Client: My target is YceD, the large ribosomal RNA subunit accumulation protein from Tolumonas: MQKVKLPIKIDPVRCAAKRLDYQGIVEAKHMPRLAESSKRIVGDIEATLSLFTDAQGLVVLQGTAEVTLIVECQRCSGEFEYHCKAAFSYTPLLKNTIEDELPESYELVELDENGEFDLNELLEDELILSMPIVAMHPEDECPMAGAQMTWGEINPADERPNPFAVLTSLKRK

The starting nanobody is: QVQLVESGGALVQPGGSLRLSCAASGFLFIYARSRWYRQAPGKEREWVAGMRRFSGSTSYEDSVKGRFTISRDDARNTVYLQMNSLKPEDTAVYYCNVRRKPSYWGQGTQVTVSS

The predicted pose of the binder on its target:
Amino acid sequence: MQKVKLPIKIDPVRCAAKRLDYQGIVEAKHMPRLAESSKRIVGDIEATLSLFTDAQGLVVLQGTAEVTLIVECQRCSGEFEYHCKAAFSYTPLLKNTIEDELPESYELVELDENGEFDLNELLEDELILSMPIVAMHPEDECPMAGAQMTWGEINPADERPNPFAVLTSLKRK
Amino acid sequence: QVQLVESGGALVQPGGSLRLSCAASGFLFIYARSRWYRQAPGKEREWVAGMRRFSGSTSYEDSVKGRFTISRDDARNTVYLQMNSLKPEDTAVYYCNVRRKPSYWGQGTQVTVSS
Repeated sequence: MQKVKLPIKIDPVRCAAKRLDYQGIVEAKHMPRLAESSKRIVGDIEATLSLFTDAQGLVVLQGTAEVTLIVECQRCSGEFEYHCKAAFSYTPLLKNTIEDELPESYELVELDENGEFDLNELLEDELILSMPIVAMHPEDECPMAGAQMTWGEINPADERPNPFAVLTSLKRK
Repeated sequence: QVQLVESGGALVQPGGSLRLSCAASGFLFIYARSRWYRQAPGKEREWVAGMRRFSGSTSYEDSVKGRFTISRDDARNTVYLQMNSLKPEDTAVYYCNVRRKPSYWGQGTQVTVSS
């Protein structure tokens, strides 16, 4: 059974008025920045999207993205599969949007002149942000597992991977 | 600690140009969605331009398209707003913003377009 390809451009206001849900794929060829951030992308990106109006009257794009990447283990230099998963909530920037009144969990996305945003760019950004800063095999799968364990080496997925140790942490909410 | 510092605001004549800067500390702009807003006296703050993470794809409010350009210098960790063909309607305090849960704002820089 072929999976449904997701649209490249989405009108979030119209889709939320219809309470649309999407489940499908984005082809890996549309993810060049993700490909550069890994050794390669395996297969396609799988995504779900729900568009609706929340209880405060905000238009919301809520969803998930998943992809399998080949990454290099920073401990042993061997390649392994990393199952990258992201969850996100966005609200479109509209004329009446007041930035400081938006729920902290919502990201803000700008619309083009047709009232649409680019889904491929949004999903790619979210997947890159979900990648670990330091990729390592699970402890029991790495031939170079050391005796010393540092904070986060056993389960790096418990921490949002980010280069922001000296910067503001980018946290999913 | 995240800080944003805008600079470059000035008094200019109609048709003139300015470049605003927003220098950041505590994070890198390449990992953030950055935006310029402006607020004219007695009006609500309005979005002017935005830049996406990584690729730096840009977007603009209709009234400034073709006149304003947002850009990013990753080596200096600075976002710019190049403003050309300025009009009296562009008179406002301009704010740099990042939304990183919570939103962070600079203190603003005044742009006045007057003959």

How does it sit?

Consultant: All structures and binding effects here are computed, not measured, and numbering is sequential along each chain. The nanobody faces a largely acidic surface. Its Arg33 and Arg35 pair with target Glu110, Arg52 with target Glu121, and Arg99 with target Glu99. Its Phe54 rests against target Ile128 and Leu129, while CDR1 reaches target Phe164 and Leu167.

Client: What happens with Phe27Tyr, Ser59Asn and Arg99Gly?

Consultant: This mutant is predicted to bind far worse, with no reliable pose. Binder Arg99 normally hydrogen-bonds to the backbone of target Glu99, Leu102, Pro103 and Tyr106. Glycine cannot reach them, a plausible cause, though the other replacements may contribute.

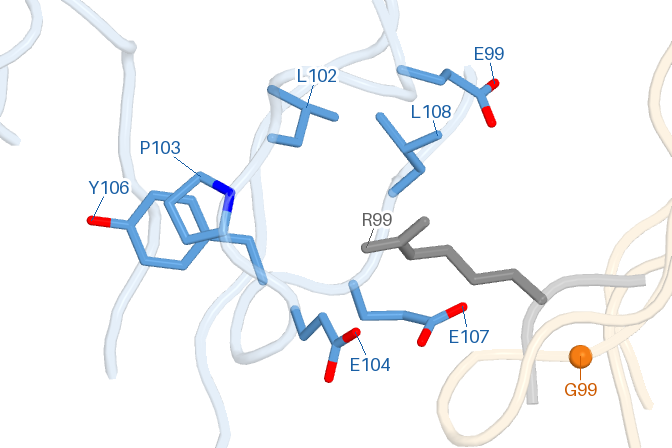
Arg99Gly near target Glu99, Leu102 and Tyr106, with the old side chain gray, the new orange and target residues blue. Throughout, dashed lines are the polar contacts of just the one model drawn; the discussion ignores those that don't recur across predictions.

Client: And Gly26Leu, Ser59Asn and Arg99Ile?

Consultant: They are expected to reduce affinity. Ile99 only grazes target Glu104, leaving arginine's hydrogen bonds unmade. The nanobody shifts, and although Asn59 finds target Glu99, binder Arg33 loses target Glu110.

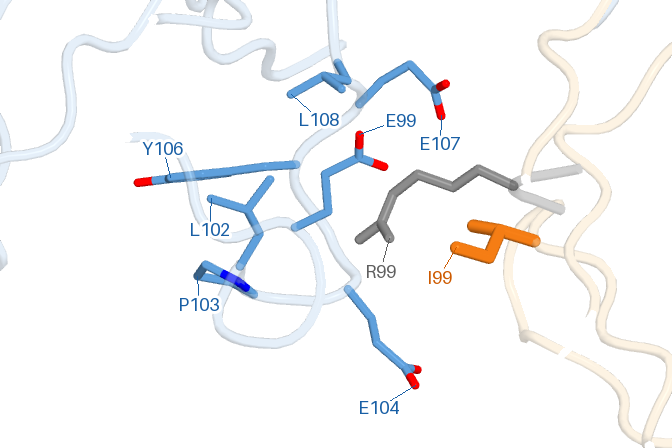
Arg99Ile beside target Glu99, Leu102 and Glu104.

Client: What about Arg52Trp in CDR2?

Consultant: It is predicted to stabilize the complex and becomes the current lead. The salt bridge to target Glu121 gives way to packing against target Val109, Glu121, Leu122 and Asp125. The broad ring probably compensates for the lost charge, and in the adjusted pose binder Arg53 gains backbone hydrogen bonds.

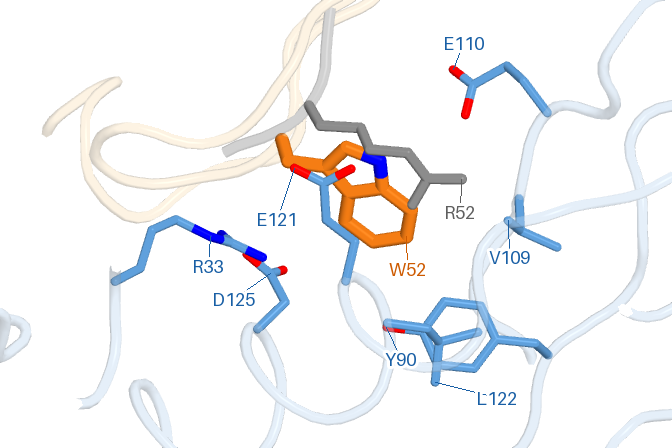
Arg52Trp among target Val109, Glu121, Leu122 and Asp125.

Client: Suppose we add Arg33Tyr and Asn97Gln?

Consultant: The pair is expected to reduce affinity sharply, and no dependable pose emerges. In the current lead, binder Arg33 holds target Glu110 and the Leu108 backbone, while Asn97 hydrogen-bonds to target Glu99. Tyrosine lacks the charge and glutamine is longer, so either could be responsible.

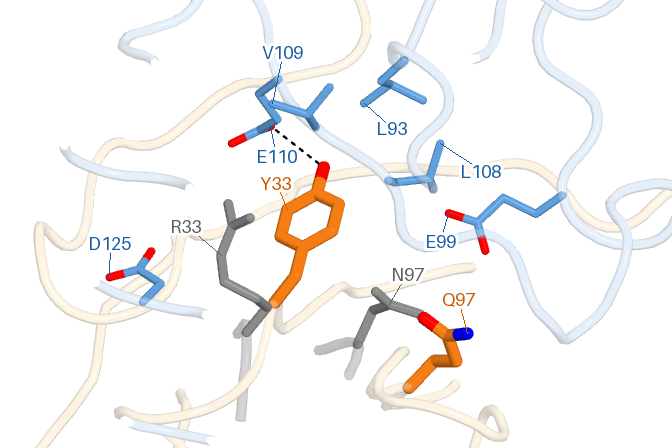
Arg33Tyr and Asn97Gln near target Glu99, Leu108 and Glu110.

Client: How does Pro102Gly fare in CDR3?

Consultant: It is predicted to destabilize the complex greatly. Where proline just brushes target Glu104, glycine forms a backbone-to-backbone hydrogen bond. However, the nanobody moves, and its Arg33 and Arg35 abandon the target Leu108 backbone and pair with target Glu99. That rearrangement may outweigh the new bond.

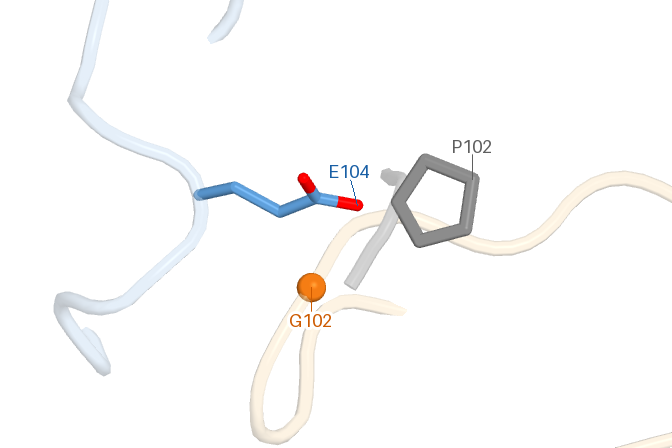
Pro102Gly beside target Glu104.

Client: What of Tyr31Val, Arg99Met and Lys101Gln?

Consultant: Much worse binding is predicted, without a trustworthy pose. Methionine has length but cannot supply Arg99's hydrogen bonds. Tyr31's packing on target Pro161 and Asn162 and Lys101's on target Glu104 are also at stake, so the cause is not isolated.

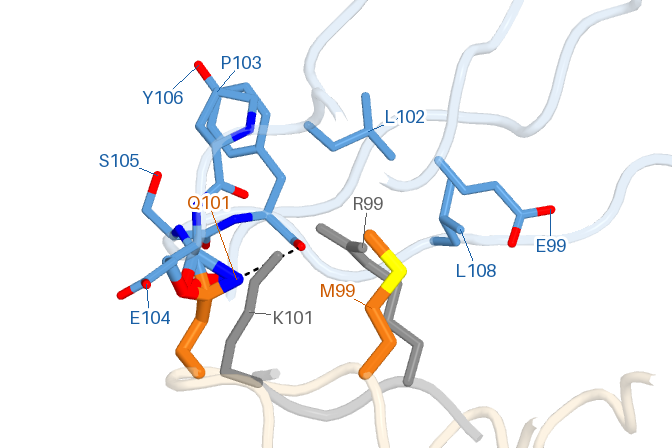
Arg99Met and Lys101Gln near target Glu99, Leu102 and Glu104.

Client: And Tyr31Leu alone?

Consultant: That is expected to reduce affinity. Leucine settles on target Leu129 instead of Pro161 and Asn162, and the accompanying shift costs binder Arg53 its backbone hydrogen bonds. A new hydrophobic contact apparently does not cover those losses.

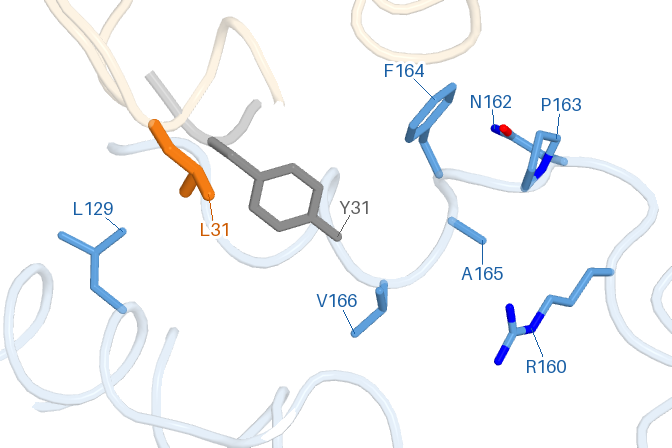
Tyr31Leu near target Leu129, Asn162 and Phe164.

Client: What does Arg53Pro do?

Consultant: This mutant is predicted to bind far worse than the current lead. Binder Arg53 packs on target Leu129, pairs with target Asp125, and makes backbone hydrogen bonds to target Arg33 and Asp125. In the displaced pose, proline keeps no consistent contact, suggesting that this version of the loop accommodates it poorly.

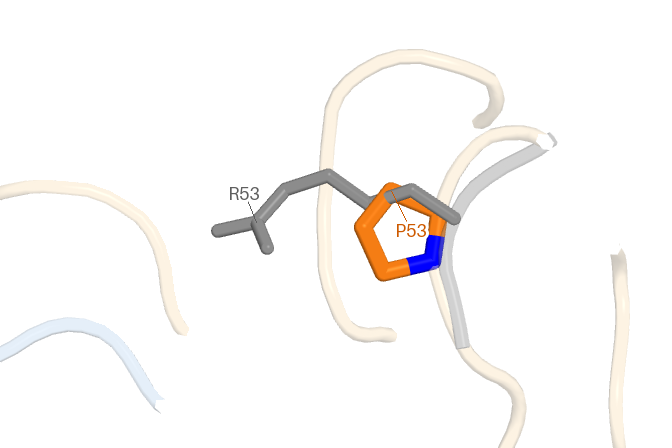
Arg53Pro, with the earlier binder overlaid on the mutant's pose.

Client: How about Tyr31Met, Ser57His and Arg99Asp?

Consultant: They are predicted to destabilize the complex severely, leaving no credible pose. Asp99 would bring negative charge toward target Glu99, probably repelling it. The replacements also remove the Tyr31 ring and the Ser57 hydroxyl that bonds to target Glu121.

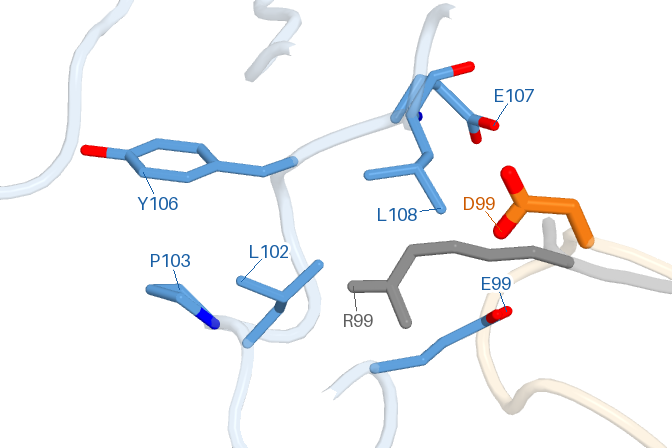
Arg99Asp overlaid on the earlier design's pose, near target Glu99, Leu102 and Tyr106.

Client: And Ser57Thr together with Pro102Gly?

Consultant: This combination is expected to enhance affinity, making it the current lead. Threonine keeps a hydrogen bond to target Glu121 and adds packing there, plausibly through its methyl group. Gly102 again bonds to the target Glu104 backbone. Since Pro102Gly alone fares badly in the predictions, threonine seems to change its effect, although Ser57Thr is not assessed separately.

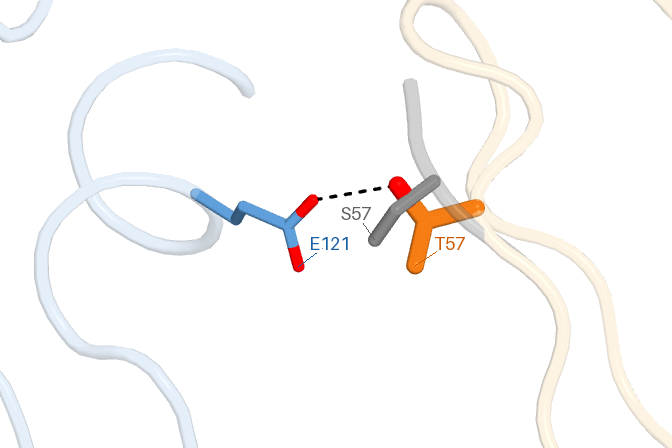
Ser57Thr beside target Glu121.

Client: What follows from Trp52Arg, Arg53Pro and Phe54Leu?

Consultant: The mutant is predicted to bind better, and all three carry forward into the current lead. Arg52 forms salt bridges with target Glu121 and Asp125, taking over the Asp125 pairing from Arg53. Pro53 now packs on target Asp125 and Leu129, with a backbone hydrogen bond to target Arg33. The smaller Leu54 retains contact with target Arg33 and Ile128. Proline's fit thus appears to depend on its surroundings, and no single replacement earns the credit.

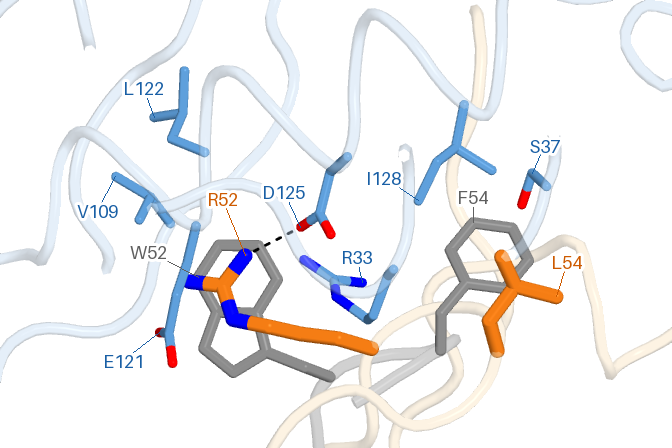
Trp52Arg and Phe54Leu near target Arg33, Glu121, Asp125 and Ile128.

Client: What about Leu28Ile, Phe29Leu and Tyr31Leu in CDR1?

Consultant: Together they are expected to reduce affinity. Ile28 packs on target Leu167 and Leu170, Leu31 trades target Ile133 for Leu129, Phe164 and Leu167, and position 29 still lacks a lasting contact. Meanwhile, the pose changes and binder Arg33 and Arg52 lose target Asp125, perhaps costing more than the packing gains.

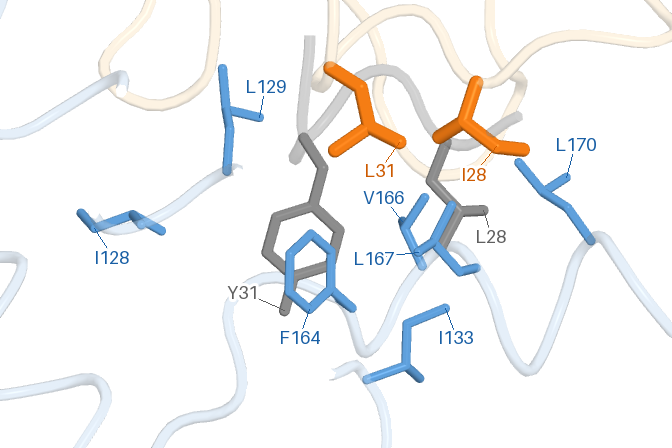
Tyr31Leu and Leu28Ile near target Leu129, Ile133, Phe164 and Leu167.

Client: And Tyr31Asp, Val98Tyr and Ser103Asp?

Consultant: They are predicted to destabilize the complex. Asp31 gives up target Ile133, and Tyr98 loses valine's contact with target Phe164. Asp103 exchanges a hydrogen bond to target Glu99 for a position near the like-charged target Asp100. Each could contribute.

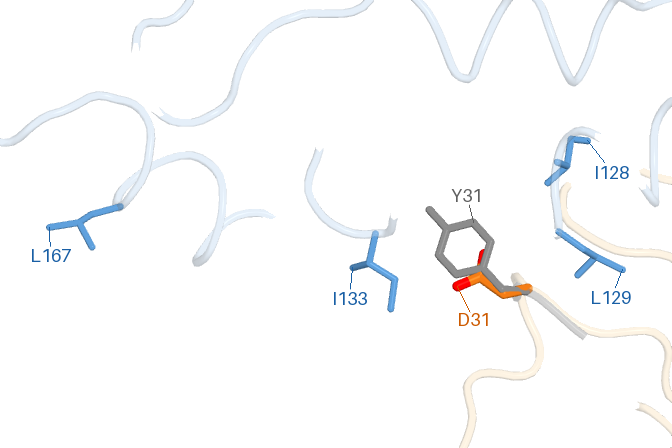
Tyr31Asp near target Leu129 and Ile133.

Client: How do Phe27Trp, Thr57Ile and Gly102Asp fare?

Consultant: A large reduction in affinity is expected, with no convincing pose. Isoleucine lacks Thr57's hydroxyl for target Glu121, Asp102 would add negative charge beside target Glu104, and tryptophan may crowd Phe27's place against target Phe164. Their effects cannot be separated.

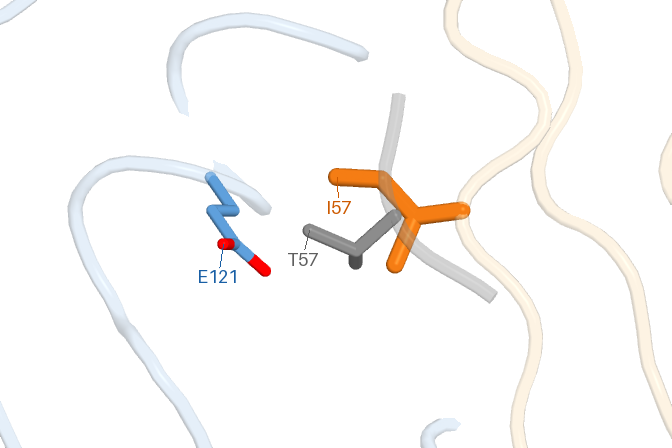
Thr57Ile beside target Glu121.

Client: What if only Leu28Ile and Tyr31Leu are combined?

Consultant: That mutant is predicted to bind worse. Leu31 loses tyrosine's packing on target Ile133 and merely skims target Leu129, while Ile28 makes only glancing contact with target Pro163. Leucine may be too short to substitute for the ring.

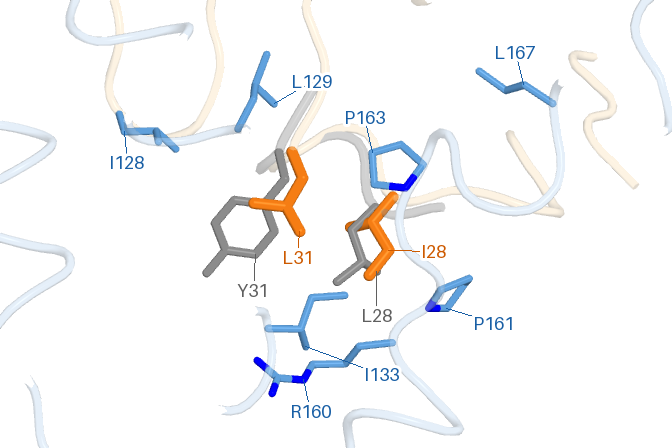
Leu28Ile and Tyr31Leu near target Leu129, Ile133 and Pro163.

Client: And Leu28Ile by itself?

Consultant: It too is expected to reduce affinity, so Tyr31Leu need not explain the pair's result. A faint touch on target Leu167 and Thr168 becomes one on target Pro163, and binder Tyr104 loses target Phe164. These small changes offer no clear explanation.

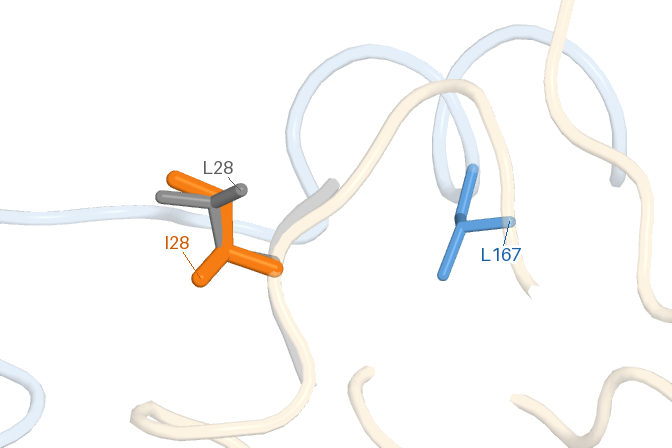
Leu28Ile near target Leu167.

Client: What does Arg35Leu do?

Consultant: It is predicted to destabilize the complex substantially. Binder Arg35 packs on target Leu108, hydrogen-bonds to its backbone and pairs with target Glu110. Leucine hardly reaches Leu108 and can make neither polar interaction, which likely explains the loss.

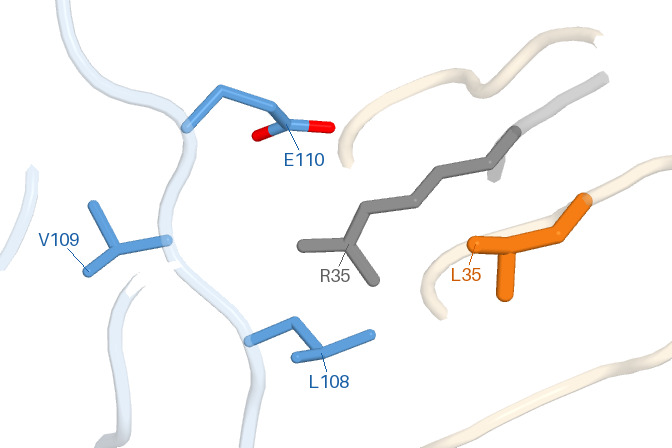
Arg35Leu beside target Leu108, Val109 and Glu110.

Client: Which design comes out best overall?

Consultant: The current lead, carrying Arg53Pro, Phe54Leu, Ser57Thr and Pro102Gly, with Arg52 restored. It is predicted to bind far better than the start, with a confidently modelled interface.

Its sequence is: QVQLVESGGALVQPGGSLRLSCAASGFLFIYARSRWYRQAPGKEREWVAGMRPLSGTTSYEDSVKGRFTISRDDARNTVYLQMNSLKPEDTAVYYCNVRRKGSYWGQGTQVTVSS

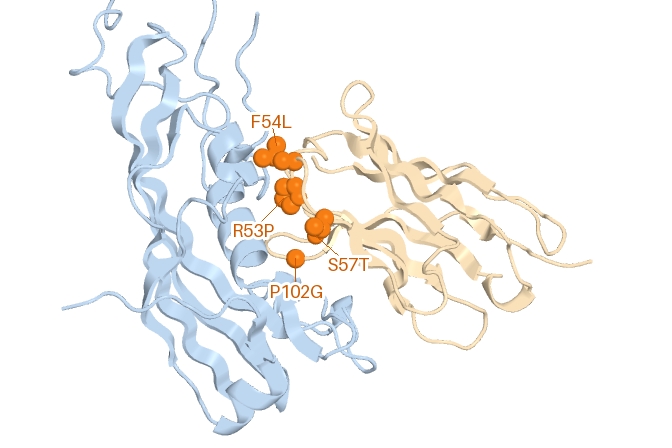
The whole final complex, with the target pale blue, the binder pale orange and side chains differing from the start as orange spheres.

Client: So what does this target want from a binder?

Consultant: The predictions favor arginines that meet its acidic side chains and exposed backbone. Binder Arg33 and Arg35 hold target Leu108 and Glu110, and binder Arg99 engages target Glu99 and the nearby backbone. The evidence is most direct for Arg35, since Arg33 and Arg99 change only in combinations.

In CDR2, they favor Arg52 facing target Glu121 and Asp125, alongside compact, nonpolar Pro53 and Leu54 against target Leu129 and Ile128. Tryptophan also suits position 52 when Arg53 and Phe54 are present. A small hydroxyl side chain at 57 serves target Glu121, and Gly102, paired with Thr57, meets the target Glu104 backbone. Keep Leu28, along with the aromatic Tyr31 on target Ile133 and Phe27 on target Phe164.

They disfavor removing the arginines at 33, 35 and 99, placing acidic residues in CDR3 near the target's acidic loop, and introducing Pro53 or Gly102 without their accompanying replacements.